A phenylalanine, an aromatic ring amid several acidic neighbours, stood out on a helical stretch of the target, a bacterial YCII-related domain-containing protein. All structures and effects on binding described here came from a computer model's assessment of the interface, not from measurement.

Target sequence: MFVISLTYRVPLDQVEQHFADHMAWVERHYAEGRFLASGRKVPRTGGVILAVGADREEIEAIVAEDPFVLAAVADVGITELQVTRTSPGLEALKG

Starting minibinder, 85 residues: DDDERRIVRIVRRIMRRLRRRKAARGASAEELARLERFADAAEDFARKLLEIYKGDIAKAIRALGQAYLWQFGDGDMDIFDEYAR

Predicted starting complex, target first:
């Protein structure tokens, strides 16, 4: 399981220029079952995406194609975790 | 095709309702400009979403709503939910 953290490098109005392309990239990976959940950071300095069903190399390749990364408007951090414990109903996350 | 034309009509209706609501709430010129930039891209984005979701209009509109929520917060999601059933 991966935590993908995006942090904006530029003012929001410049990030918004790439937003439609970024969201198409996000929705593609939801539709493929790679992205489990996502949201905006509080305060709004970026976003976080939770990803499953891929190894680190695949996640790095997916993230490298994020329009925000390609346009250099966000920095990305990728944290991999092995899920060893969950609340009831989430046992499929365990790896 | 019929799904493409239908989703474009839905998007236009959603944007009209959002404009009307934000104006009624006294939105700043800056907030209205942000909405217009979203609206300018919204039809083409909705066409991409329709393709991604293989003609499923409800899923495409739900995804459009998530893009809106990400930019503007959740105060207006009821408008999107109406069309994403």
């Amino acid at each position: 399981m991966f935590v993908i953290s995006l942090t904006y490098r530029v003012p929001l109005d410049q990030v918004e220029q790439h937003f439609a392309d970024h969201m198409a990239w996000v929705e593609r990976h939801y539709a493929e079952g790679r992205f489990l959940a996502s949201g905006r950071k509080v305060p709004r300095t970026g976003g976080v995406i939770l990803a499953v069903g891929a190894d680190r190399e695949e996640i790095e390749a997916i993230v490298a194609e994020d329009p925000f990364v390609l346009a250099a408007v966000a920095d990305v951090g990728i944290t991999e975790l092995q899920v060893t414990r969950t609340s009831p109903g989430l046992e499929a996350l365990k790896g | 095709d019929d799904d493409e034309r239908r989703i474009v009509r839905i998007v236009r209706r959603i944007m009209r309702r959002l404009r009307r609501r934000k104006a009624a709430r006294g939105a700043s010129a800056e907030e209205l400009a942000r909405l217009e930039r979203f609206a300018d891209a919204a039809e083409d984005f909705a066409r991409k979403l329709l393709e991604i979701y293989k003609g499923d209009i409800a899923k495409a509109i739900r995804a459009l709503g998530q893009a809106y929520l990400w930019q503007f917060g959740d105060g207006d999601m009821d408008i999107f939910d109406e069309y994403a059933r």

Each candidate was made from, and compared with, the best design so far, called the reference. Changes always refer to binder residues.

## Candidate 1

Y53F+G73S was predicted to be deleterious. It removed a hydroxyl from a ring in helix 2 and gave a flexible loop glycine a small polar side chain. Neither this candidate nor the starting design could be placed reliably on the target, so no contacts explained the loss.

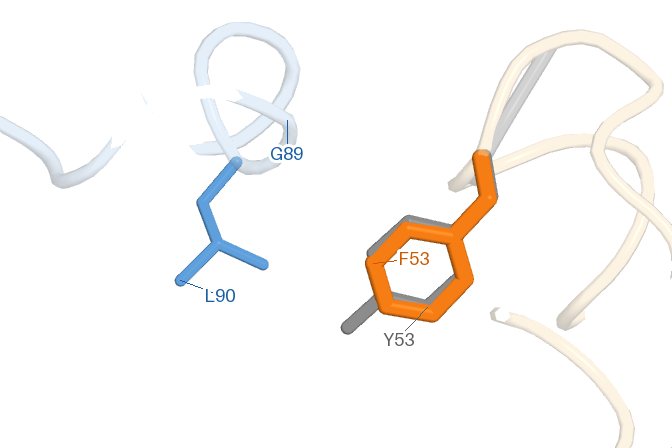
Y53F near target G89 and L90, with the old binder laid onto the new pose (old side chain gray, new orange, target residues blue). Only one of the repeated predictions is pictured each time, with dashes for its possible hydrogen bonds; the text follows the consensus of the predictions, so the two can differ.

## Candidate 2

The prediction for K54G+I61V was roughly neutral. A loop lost a positive charge and helix 3 lost a methyl group, but the binding mode remained uncertain. The starting design stayed the reference.

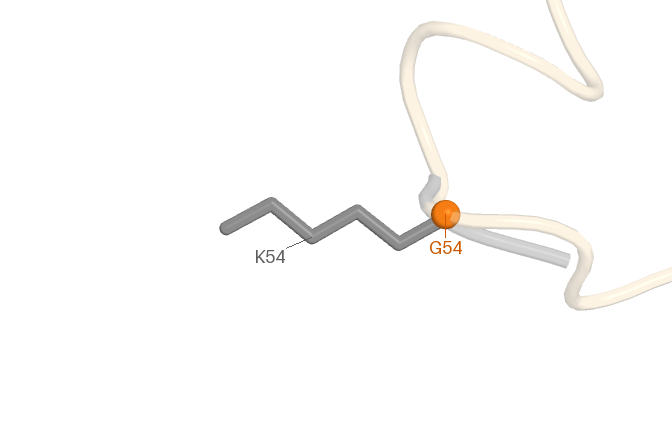
K54G, with no target residue close enough to draw.

## Candidate 3

F45W+W70V came out as deleterious in the prediction. It enlarged an aromatic side chain in helix 2 and replaced another in helix 3 with small, branched valine. Without a dependable pose, neither change could be tied to a lost interaction.

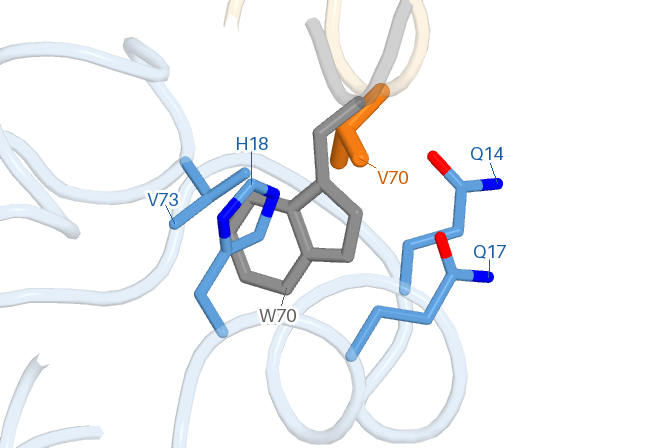
W70V near target Q14, Q17, H18 and V73, with the old binder laid onto the new pose.

## Candidate 4

A deleterious effect was predicted for L49H+W70F. Position 49 became more polar, while position 70 kept a ring but lost bulk and a hydrogen-bond donor. Both tryptophan replacements had now fared poorly, though each had a partner change and neither gave trustworthy contacts.

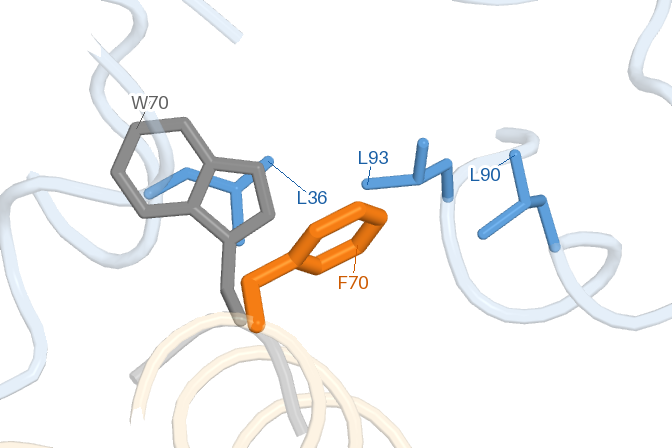
W70F near target L36, L90 and L93, with the old binder superimposed on the new pose.

## Candidate 5

Y53S+Q71R was predicted to be deleterious. Serine removed the ring at position 53 and is generally a weak helix former, while arginine added positive charge to helix 3. The binder's placement stayed unresolved, and so did the cause.

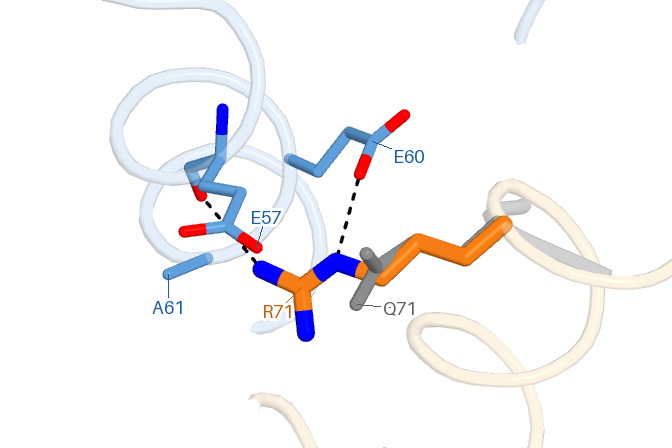
Q71R near target E57, E60 and A61, with the old binder laid onto the new pose.

## Candidate 6

For R34T+I52W, the predicted effect was deleterious. Helix 2 traded a long cationic side chain for a short polar one, and an isoleucine for a bulky indole. Lost charge or crowding might have mattered, but no reliable contacts supported either idea.

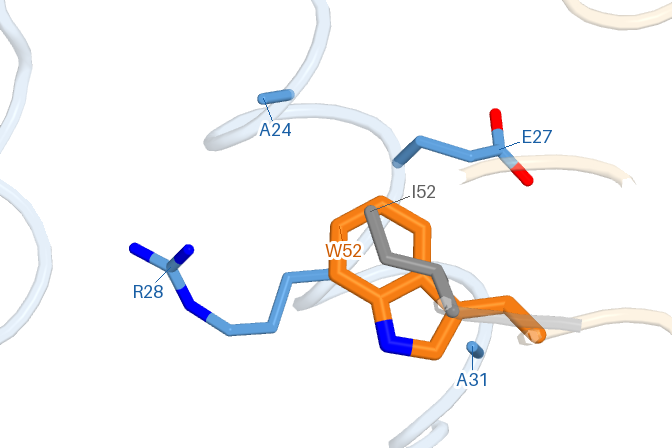
I52W beside target A24, E27, R28 and A31.

## Candidate 7

R34Y+Y53K was also predicted to be deleterious. In effect, a positive charge and an aromatic ring swapped places along helix 2. Net charge was preserved, and the binder still lacked a convincing position on the target.

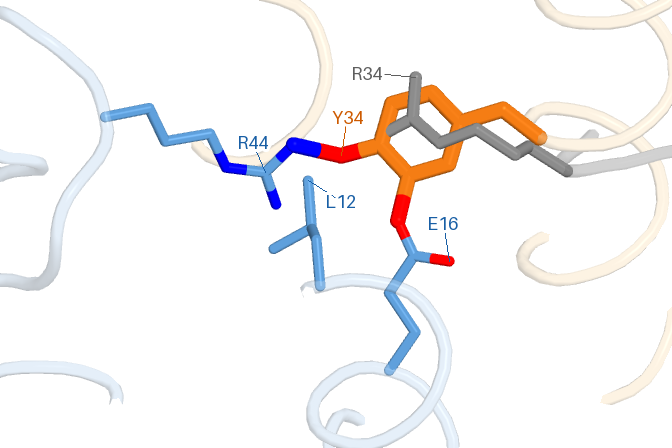
R34Y beside target L12, E16 and R44.

## Candidate 8

With R34N+K48V, the prediction was deleterious. Two positive charges in helix 2 gave way to residues less suited to a helix, and the pose remained too uncertain to interpret. Every replacement of binder R34 so far had accompanied a loss, although none was tested alone.

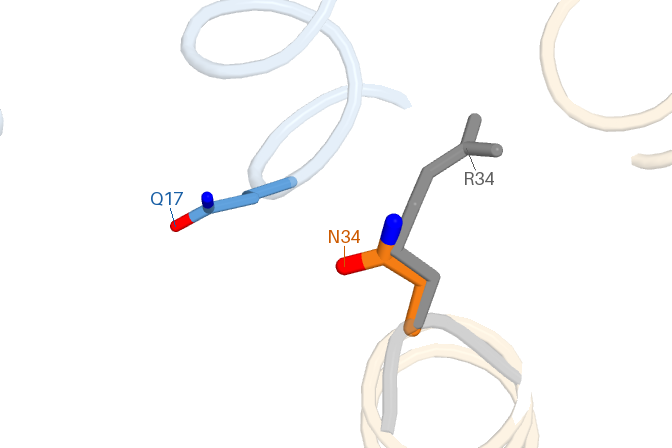
R34N near target Q17, with the old binder superimposed on the new pose.

## Candidate 9

A67I+Q71R had a deleterious predicted effect. It added branched bulk and a positive charge about one turn apart on helix 3. No credible interface emerged to explain the result, and the starting design remained the reference.

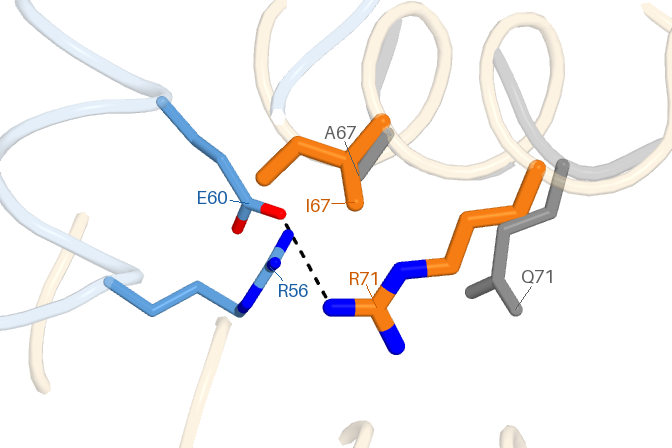
A67I+Q71R near target R56 and E60, with the old binder laid onto the new pose.

## Candidate 10

Y53R+Q71L was predicted to be strongly beneficial and became the reference. Where the starting design had no settled placement, this one had a defined interface. Binder R53, in helix 2, formed a salt bridge with target E27 and lay against E27 and A31. Binder L71, in helix 3, rested on target E16 and F19.

Arginine plausibly suited the acidic E27, while leucine offered a nonpolar surface to the F19 ring and the carbon stem of E16. Neither change could claim the gain alone. Lysine at position 53 had fared poorly alongside R34Y, so a positive charge there was no guarantee.

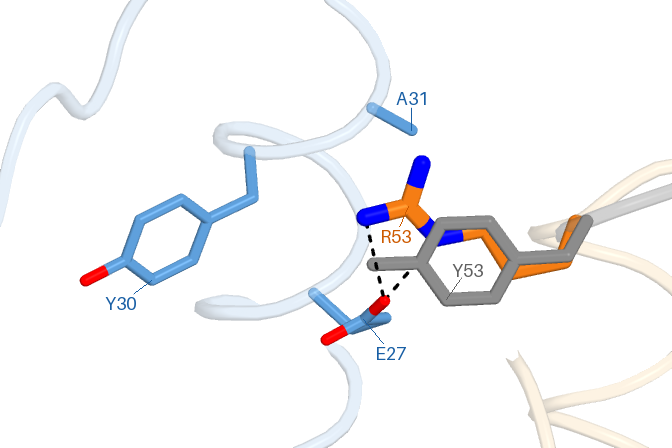
Y53R beside target E27, Y30 and A31.

## Candidate 11

F45N+L71E was predicted to be strongly deleterious. In the reference, binder F45 covered target A20, M23 and A24, and L71 met target E16 and F19. With both made polar, the defined pose disappeared.

Asparagine was probably a poor match for the nonpolar patch, and glutamate would have brought a negative charge close to target E16. Either or both could have caused the loss, and neither was kept.

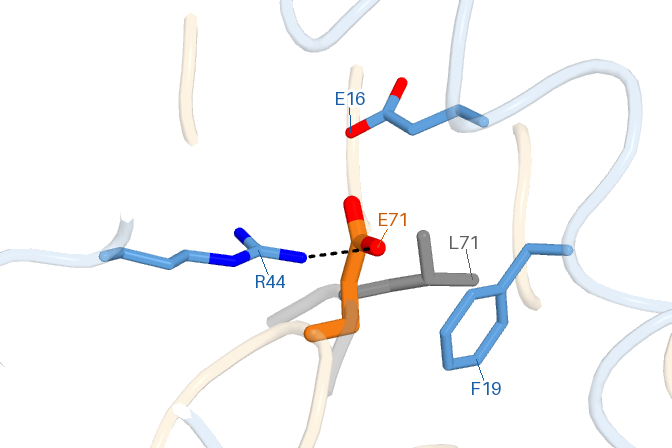
L71E beside target E16, F19 and R44.

## Candidate 12

A beneficial effect was predicted for A41Q+L49F, and both changes were carried forward. Position 41 made no consistent target contact before or after. At position 49, also in helix 2, leucine had touched only target E27, whereas phenylalanine reached M23 as well. Aromatic rings pack well against methionine, making this the likelier contributor, though it was not isolated.

Other contacts shifted too. Binder F45 exchanged target M23 for F19, binder W70 gained target F68, and binder K48 lost its salt bridge to target D21. The added packing apparently outweighed that loss.

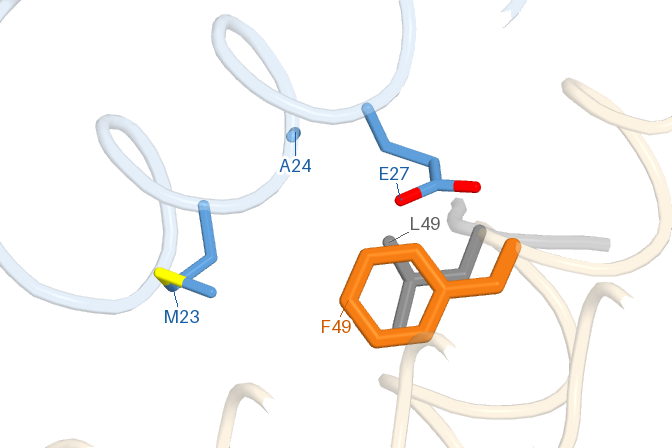
L49F beside target M23, A24 and E27.

## Candidate 13

For W70M+F72L, the prediction was strongly deleterious, leaving the reference unchanged. Binder W70 had nestled among target L12, V15, E16, F19, M23 and F68, with backbone hydrogen bonds to target R40 and R44. Methionine packed only against F19 and R40 and kept just the hydrogen bond to R44. Binder F72 had made no persistent contact, and leucine merely grazed target R44.

The likeliest explanation was that a thin, flexible chain could not fill the space of the broad indole. Binder R34 also came close to the like-charged target R44. Binder F45 regained target M23 and the bridge from binder K48 to target D21 returned, but these did not compensate.

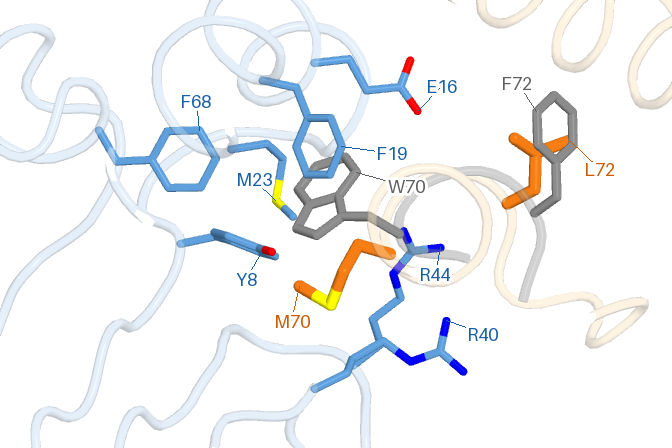
W70M+F72L among target Y8, E16, F19, M23, R40, R44 and F68.

## Candidate 14

R20E+D74P was predicted to be about neutral and was not retained. It reversed a charge in helix 1 and put a rigid proline into a loop. Neither position engaged the target steadily in either form, which fitted the lack of effect.

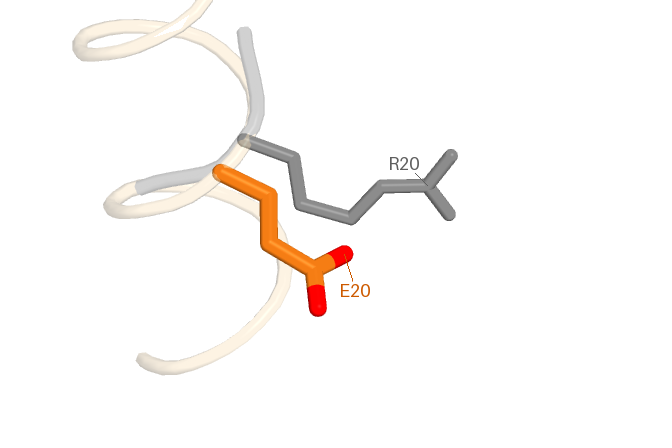
R20E, with no target residue near enough to show.

## Candidate 15

F45L+Q66H was predicted to be beneficial and became the reference. Leucine at position 45 kept the contacts that phenylalanine had made with target F19 and A20. In helix 3, Q66 had only brushed target M23, and histidine made no lasting contact. Elsewhere, binder F38 settled against target F19, while W70 lost target L12.

A smaller side chain that stayed nonpolar may have let helix 2 seat better. That reading fitted the poor results with bulky tryptophan and polar asparagine at position 45, but all were paired changes, and Q66H may have contributed.

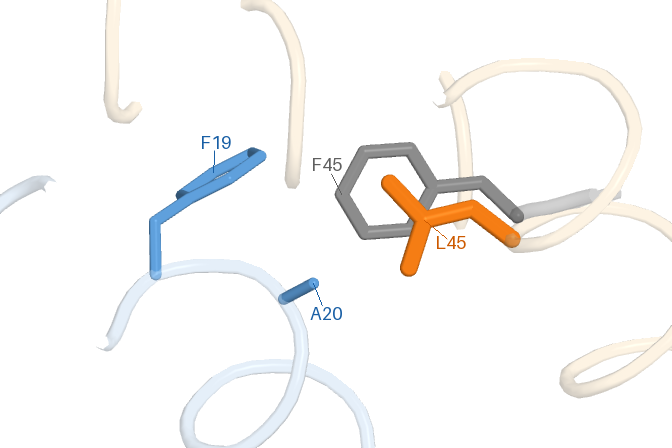
F45L beside target F19 and A20.

## Candidate 16

The predicted effect of R34Q+F38H was deleterious. Binder R34 had formed a salt bridge with target E16, which neutral glutamine scarcely reached. Binder F38 had leaned on target F19, whereas the more polar histidine only skimmed E16. Helix 2 thus lost both a charge pair and an aromatic contact, and their shares in the result could not be separated.

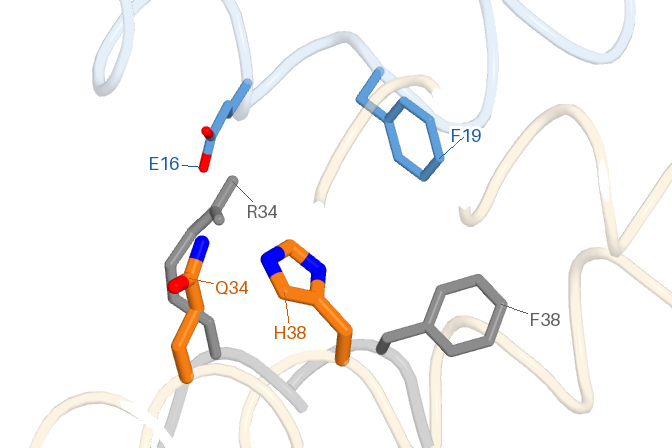
R34Q+F38H beside target E16 and F19.

## What the predictions favored

The best design was candidate 15, which carried A41Q+F45L+L49F+Y53R+Q66H+Q71L. It had a confidently modelled interface and was predicted to bind far better than the start.

Final sequence: DDDERRIVRIVRRIMRRLRRRKAARGASAEELARLERFADQAEDLARKFLEIRKGDIAKAIRALGHAYLWLFGDGDMDIFDEYAR

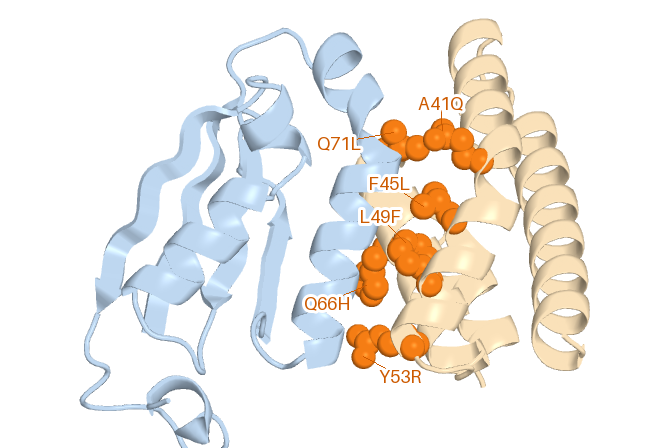
The final complex, with the target pale blue, the binder pale orange and side chains that differ from the start as orange spheres.

The predictions favored a nonpolar face, built from binder helices 2 and 3, over target F19 and M23. Its centrepiece was the large W70, which also reached target V15, E16 and F68. Around it, the favored binder side chains were leucine at 45 and 71 and phenylalanine at 38 and 49, with small A67 against the same patch. Backbone hydrogen bonds linked binder L69 and W70 to target R40, and W70 to target R44.

At the edges, the predictions favored arginines facing acids: binder R34 with target E16, and binder R53 with target E27. Binder K48, I52 and A63 added packing around target A24, E27 and R28.

Although changes were only tested in pairs, the predictions argued against shrinking W70, making positions 38, 45, 49 or 71 polar, or removing the charge at 34. They favored well-fitted hydrophobic side chains around target F19 and M23, flanked by a salt bridge at either end.